Engineer: This site on a ParB/Sulfiredoxin domain-containing protein, from an unclassified Caudoviricetes virus, mixes greasy helical surface with charged side chains and loops whose backbone can form hydrogen bonds. A 77-residue minibinder has to cover the nonpolar parts without stranding polar groups away from water.
The target is: MLDPLTIDPKELGFSWVDETGKYRCWMTERMNRYAERYLKPIVIEVDHDYAKHIFRACGIEQHRLLRITPQVIAQRPVLYVELGDGSHKLVDGNHRYLKASLLGWKDVPAYLFKKKLADDFELDIPPHMNEKCKQHIPSFSGIR
The starting binder is: MSLDDLSPEELKEVVIAQISVDKEILALQRAALGLGGSLEEVEDRGEIFREEAREDWESLSPEDRDLVVEIVKHFLQ

Folding the sequences together gives this model.
Amino acid sequence: MLDPLTIDPKELGFSWVDETGKYRCWMTERMNRYAERYLKPIVIEVDHDYAKHIFRACGIEQHRLLRITPQVIAQRPVLYVELGDGSHKLVDGNHRYLKASLLGWKDVPAYLFKKKLADDFELDIPPHMNEKCKQHIPSFSGIR
Amino acid sequence: MSLDDLSPEELKEVVIAQISVDKEILALQRAALGLGGSLEEVEDRGEIFREEAREDWESLSPEDRDLVVEIVKHFLQ
């Protein structure tokens, strides 16, 4: 796991409060660089209920969503992480995934980070910092 | 009530509210990672996010406004 104190504040990551209330963060810029060199893309299903969840729970920039082309979706795999319970999480490419759903695609390309590999890109957040981070990050529940 | 039942003016306000919430979520994520601002600063910016969201809406072409409305309806219904 990565030491949060060694991370450049300008480096891009993905943050999520999981179902157990744990604050989690992956350094997705590093993951993309690694995957481009060392991983082969797979395909993952485009599920409309999951797309609705992303739209409601994540900050979605409408201008980015408008600009995304089918070519970008096909050429830039999303980042897909295996969690400790065997479930998966999309940690990069939310806009590409949503655009694919809008276009009626059944699948998108993805880089799969199995748990051991994904842990090399996750921040090691101390337990006392987890509660502080959780208290300051709003729930990503849906928009009314 | 279905979003299909709303007037164009009501749909505009729904879209602006969605953009405002998106801006707040993104700002909170950046602050939590140390990428910009503090969580306290973001909490104080609620009205600014709404104003920025309205400016974003006004910057869209009529065609793009129609697309954004359809996107919001697609995912929120």
How do they meet?

Analyst: Every structure and outcome here is computed, with binding judged from modelled complexes rather than measured. The binder's first helix runs along the target's loop from C58 to E61, its second touches target H136, and its third lies against target F55, L66 and L102.

Engineer: The first step changes binder L to R at position 26 and L to M at position 33. What happens?

Analyst: Predicted affinity falls sharply. In the first helix, L26 rests on target G59 and E61, while L33 only grazes the strands around Y23. The variant has no reliable placement, so I can't separate the substitutions. The starting binder remains the working design.

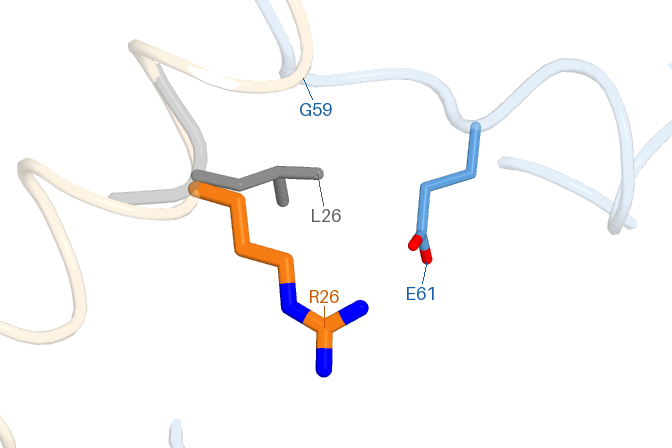
L to R at position 26, overlaid on the earlier pose near target G59 and E61, with the old side chain gray, the new one orange and target residues blue. The close-ups each come from a single predicted structure, whose polar contacts are dashed; a bond that most other predictions lack is treated as absent in the text.

Engineer: What about L to E at position 35 with F to R at position 75?

Analyst: That pair is far inferior by the score, and its docking is uncertain. Binder L35, in a loop, touches target K10. F75, in the third helix, sits among target A51, K52, F55, L98, S101 and L102. Burying a charge there is probably costly, though E35 could contribute too.

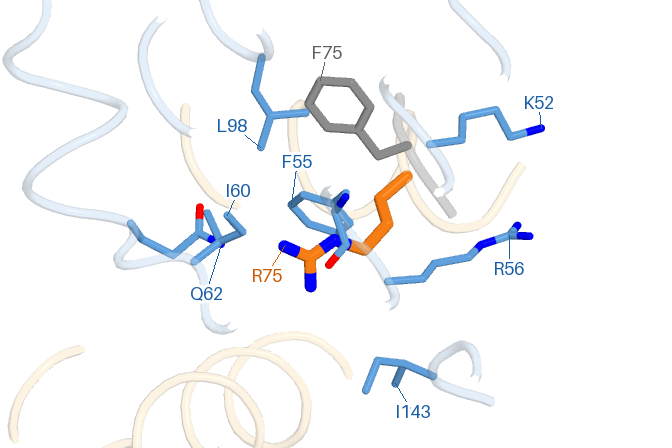
F to R at position 75, overlaid on the earlier pose near target K52, F55 and L98.

Engineer: And F to L at position 75 alone?

Analyst: It underperforms badly in silico, again without a dependable pose. Leucine is still hydrophobic, so I infer that this pocket needs the size and flat shape of phenylalanine as well.

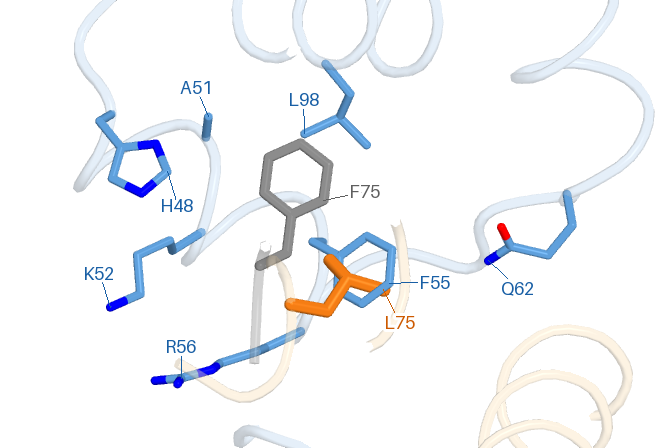
F to L at position 75, overlaid on the earlier pose near target A51, F55 and L98.

Engineer: How about L to Y at position 39 and H to Q at position 74?

Analyst: Together they are predicted to impair binding severely. L39, in the second helix, meets target H136, and H74 lies against target H48 and L102. One position gains a ring and the other loses one, but with no settled complex, neither can be singled out.

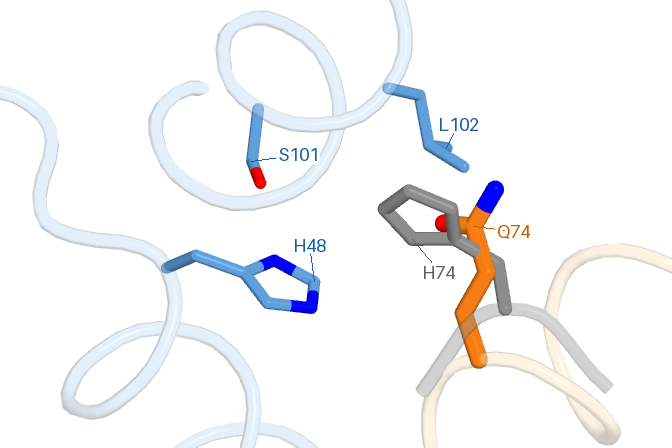
H to Q at position 74, overlaid on the earlier pose near target H48, S101 and L102.

Engineer: Suppose the only substitution is H to I at position 74.

Analyst: Predicted affinity drops steeply, and the binder finds no convincing position. Isoleucine might seem suited to target L102, but its branched shape may be a poor replacement for a flat ring beside target H48.

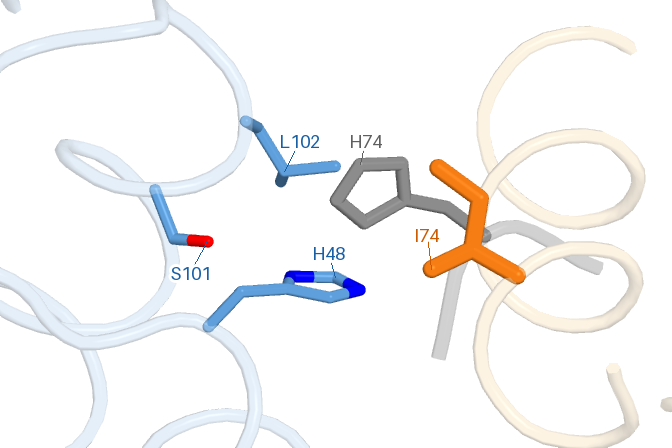
H to I at position 74, overlaid on the earlier pose near target H48, S101 and L102.

Engineer: In the first helix, what does D to F at position 22 do?

Analyst: It is far inferior by the score, with no trustworthy pose. D22 nestles against target G59 and I60 and hydrogen-bonds to the I60 backbone. Phenylalanine cannot make that bond and may also crowd the loop.

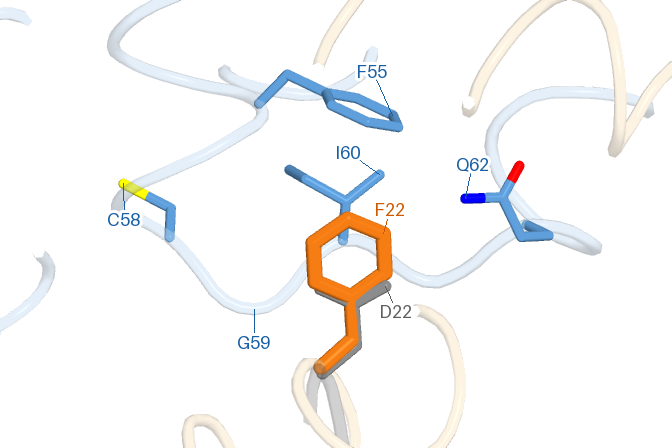
D to F at position 22, overlaid on the earlier pose near target G59 and I60.

Engineer: Next come Q to V at position 29 and E to S at position 43.

Analyst: This variant underperforms heavily in silico and cannot be placed reliably. Q29 leans on target F140, whereas E43, in the second helix, only brushes H136. Shortening Q29 is the likelier cause, but the pair doesn't establish that.

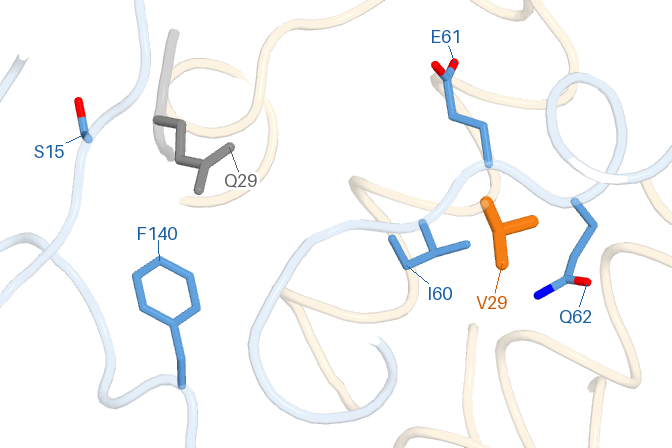
Q to V at position 29, overlaid on the earlier pose near target S15 and F140.

Engineer: What of I to R at position 25 with L to M at position 33?

Analyst: Predicted affinity falls, plainly but less drastically. I25 covers target C58, G59 and F140. Arginine keeps G59 and bonds to the target's R56 backbone, but gives up the other contacts, while M33 settles on target G13. The new bond may not repay the lost nonpolar packing.

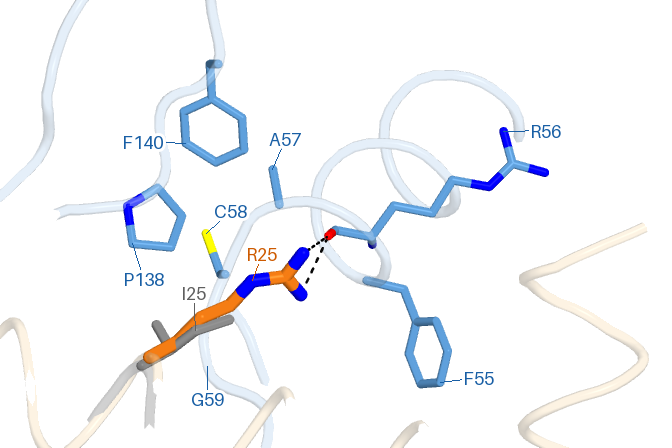
I to R at position 25, with target R56, C58, G59 and F140.

Engineer: And L to F at position 39 by itself?

Analyst: That is predicted to improve binding. Where leucine touches just target H136, phenylalanine spreads across K132, C133, H136 and I137. The broader ring appears to cover helical surface that leucine leaves open. F39 enters the working design.

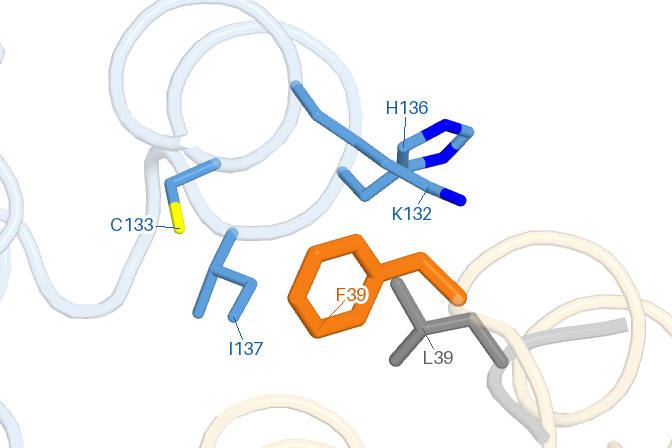
L to F at position 39, with target K132, C133, H136 and I137.

Engineer: On that background, how do L to R at position 26 and H to S at position 74 fare?

Analyst: They are far inferior by the score, leaving the placement unresolved. Serine removes the ring that meets target H48 and L102, while arginine replaces the leucine on G59 and E61. Either could be responsible.

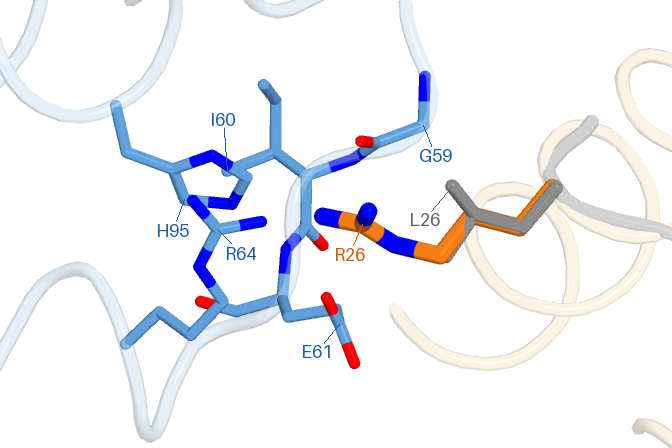
L to R at position 26, overlaid on the earlier pose near target G59, E61 and R64.

Engineer: Then Q to I at position 18 with L to T at position 26?

Analyst: Predicted affinity plunges, and no credible pose emerges. Q18 lies on target F55 and L26 on the neighboring loop. Both replacements are shorter and branch close to the backbone, so they may lack reach and suit the first helix less well.

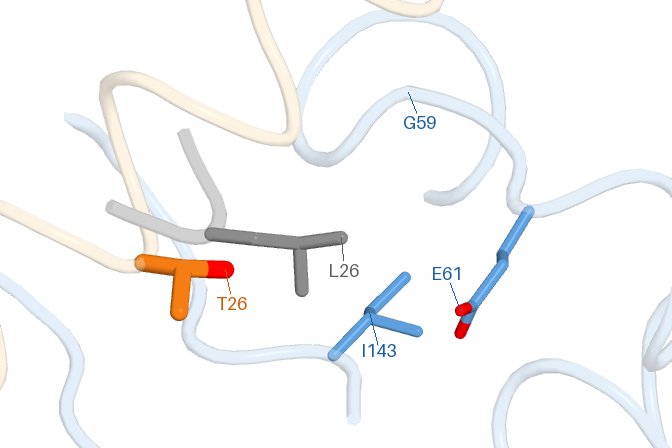
L to T at position 26, with target G59, E61 and I143.

Engineer: What does H to F at position 74 give?

Analyst: It is about level by the score, so H74 stays. Phenylalanine keeps target H48 and L102 and adds S101. Binder F75 also reaches H48, while F39 loses target I137. Set beside the isoleucine result, this suggests that a flat ring matters here more than hydrophobicity.

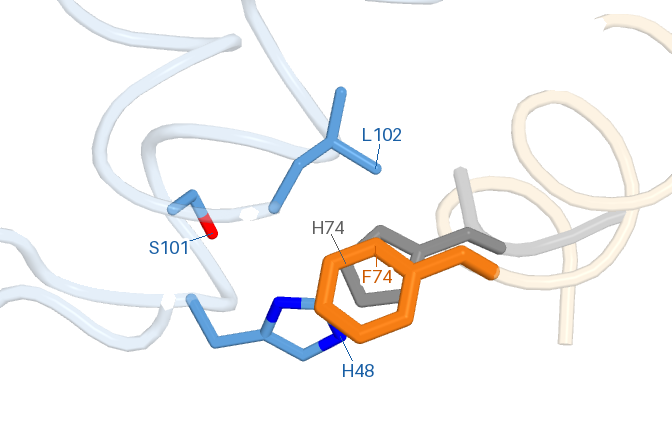
H to F at position 74, with target H48, S101 and L102.

Engineer: Consider Q to F at position 18 and L to E at position 76.

Analyst: The combination is predicted to impair binding greatly. F18 retains target F55 and adds I143 and R144. At the end of the third helix, E76 forms a salt bridge with target R56, but loses leucine's packing on F55 and its backbone bond to R56. Binder Q77's backbone bond to target K52 also goes. An exposed salt bridge may be poor compensation, though F18 isn't cleared.

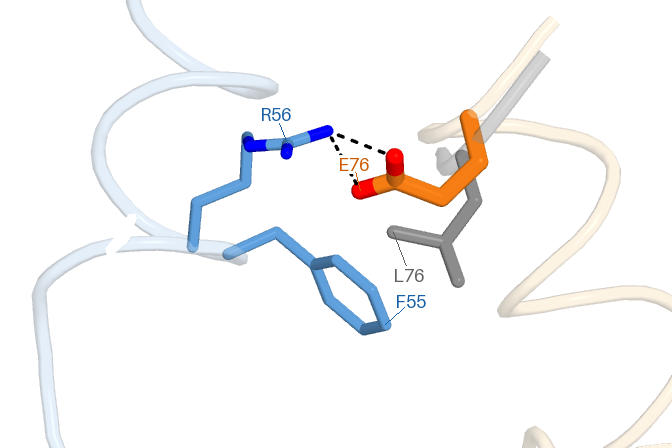
L to E at position 76, with target F55 and R56.

Engineer: How about V to D at position 21 and V to N at position 72?

Analyst: They outperform the working design in silico, and both are carried forward. Position 21 makes no lasting target contact either way. V72 scarcely reaches target F55, whereas N72 rests on it and hydrogen-bonds to Q62. Binder Q18 gains a bond to the F55 backbone and H74 one to target S101, although L26 loses target E61 and V68 loses Q62. An amide plausibly suits this partly polar spot, but D21 could help indirectly.

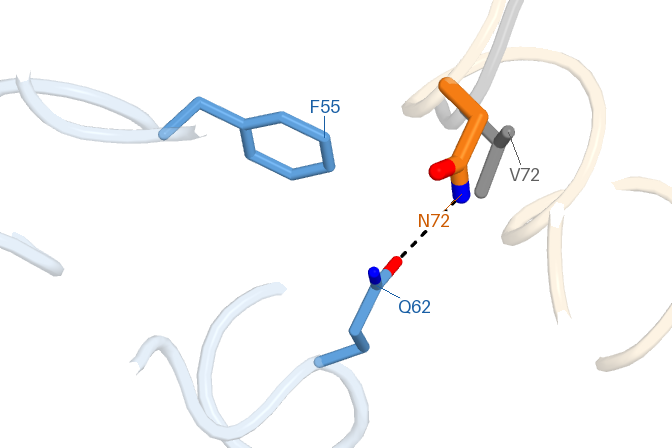
V to N at position 72, with target F55 and Q62.

Engineer: Now A to L at position 32 and F to W at position 75?

Analyst: Predicted affinity falls a long way. L32 extends alanine's contact with target Y23 to C133 and F140. W75 keeps most of the pocket and adds a backbone bond to target R56, but loses S101. Binder H74 also parts from S101 and L102, and I25 from target A57. Tryptophan may be too bulky, or L32 may push the first helix outward.

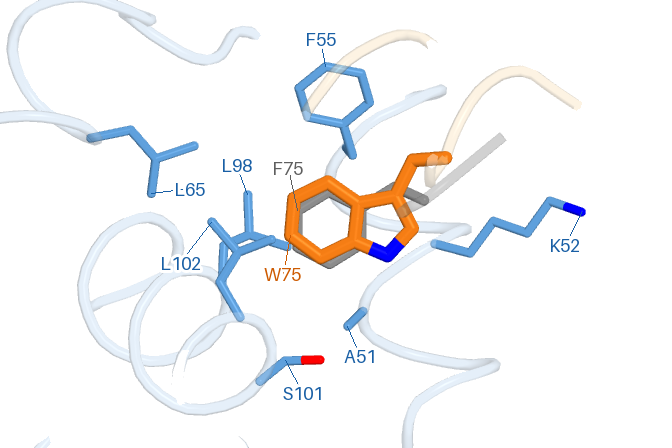
F to W at position 75, with target F55, L98, S101 and L102.

Engineer: What follows from L to R at position 28 and Q to A at position 29?

Analyst: The result is far inferior by the score, and the binder shifts. In the working design, Q29 hydrogen-bonds with target S15 and Y23, while A29 merely touches F140. Position 28 stays marginal, grazing target Y23 before and H136 after. Binder Q18 loses its bond, and I25 and A32 lose packing, suggesting that glutamine helps hold the first helix in place.

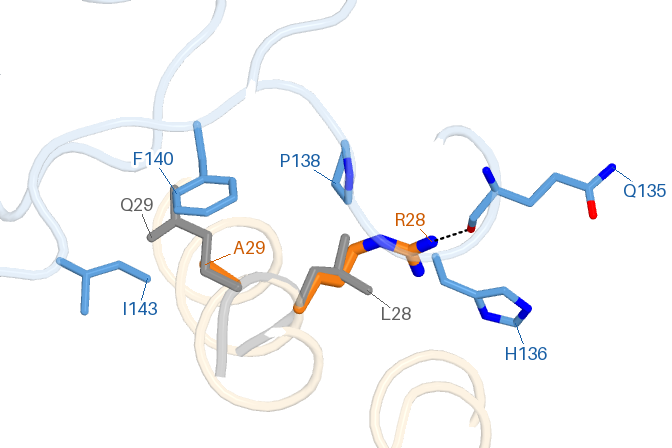
Q to A at position 29 and L to R at position 28, with the old binder overlaid on the new pose near target H136, P138 and F140.

Engineer: And Q to L at position 18 with L to I at position 35?

Analyst: That underperforms by a wide margin in silico. Position 35 touches target P9 either way, but L18 gives up both glutamine's packing on F55 and its bond to that backbone. The bond from binder H74 to target S101 disappears too, despite some new packing by V68 and F75. Losing the amide at 18 seems the likelier cause.

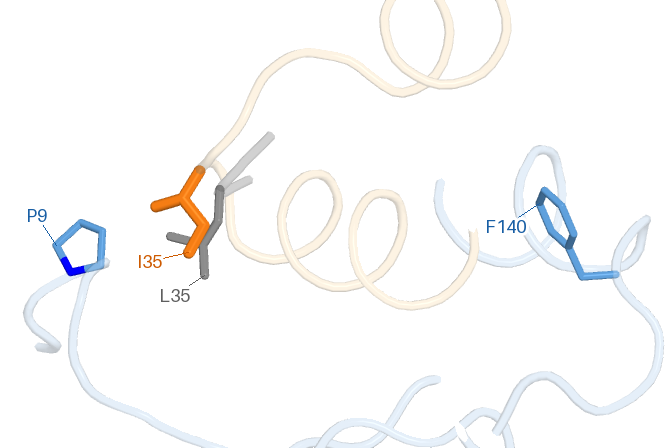
L to I at position 35, with target P9 and F140.

Engineer: What about L to R at position 26 together with L to R at position 33?

Analyst: Predicted affinity rises, and both join the working design. L26 only rests on target G59, whereas R26 bonds to its backbone and also lies along E61. R33 trades leucine's packing on target Y23 and C25 for bonds to the backbone of P9 and E11. Long hydrogen-bond donors seem to suit these loops, which carry acidic residues. R26 also appears in two much poorer variants, so its value may depend on its partners and background.

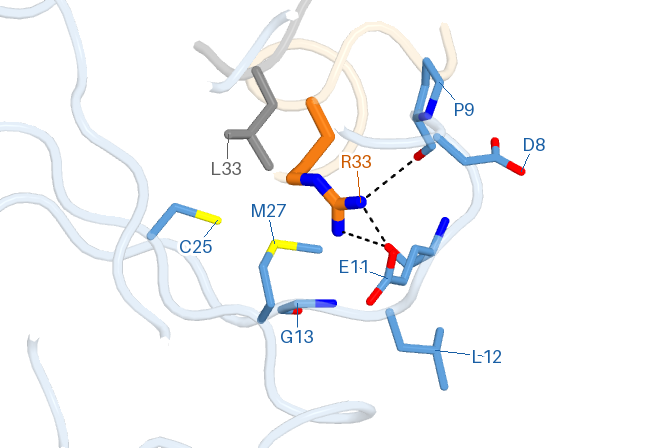
L to R at position 33, with target P9, E11 and C25.

Engineer: And V to K at position 68 with N to G at position 72?

Analyst: These are predicted to impair binding drastically, with no well-defined complex. Lysine brings charge to valine's contact with target L66. Glycine removes the side chain that meets target F55 and Q62, and may loosen the third helix. Their separate effects are unknown.

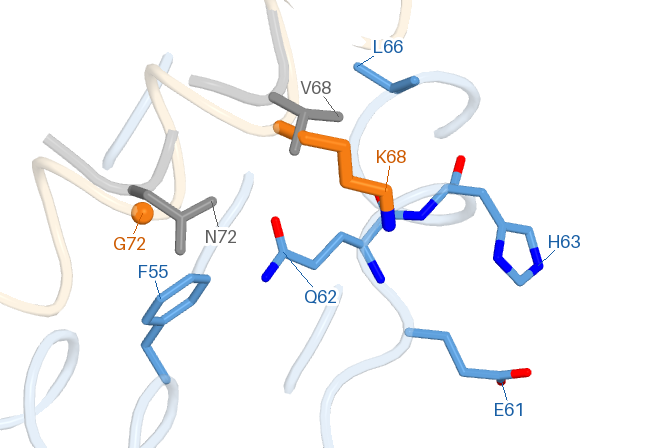
V to K at position 68 and N to G at position 72, overlaid on the earlier pose near target F55, Q62 and L66.

Engineer: Which design is best overall?

Analyst: The working design with D21, R26, R33, F39 and N72. It is far superior to the start by the score, and its interface is predicted with confidence.
Its sequence is: MSLDDLSPEELKEVVIAQISDDKEIRALQRAARGLGGSFEEVEDRGEIFREEAREDWESLSPEDRDLVVEINKHFLQ

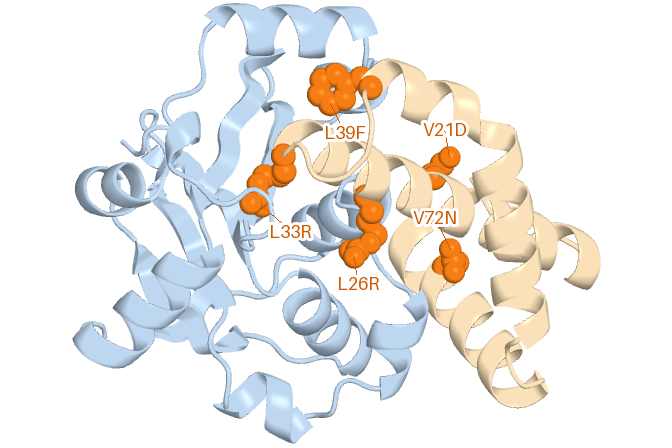
The whole final complex, with the target pale blue, the binder pale orange and side chains that differ from the start as orange spheres.

Engineer: So what does this target want from a binder?

Analyst: The predictions favor a nonpolar core around target F55, L66 and L102, supplied by binder V68, I71, F75 and L76. Position 75 does best with phenylalanine, and position 74 with a flat ring, either histidine or phenylalanine. Phenylalanine at 39 covers the patch around target C133 and I137, while isoleucine suits position 25 beside G59.

Around that core, they favor polar side chains with definite partners: binder Q18 and D22 for the backbone of target F55 and I60, N72 for target Q62, and arginines at 26 and 33 for the loop backbones. Glutamine also looks worth keeping at 29. Apart from D22, the evidence for these comes from paired substitutions.

The predictions argue against shrinking F75, removing the ring at 74 or putting a bulky hydrophobe at 22. Less certainly, they disfavor enlarging F75, replacing Q18 with a nonpolar residue, or trading the packing at 25, 68, 75 or 76 for a charge.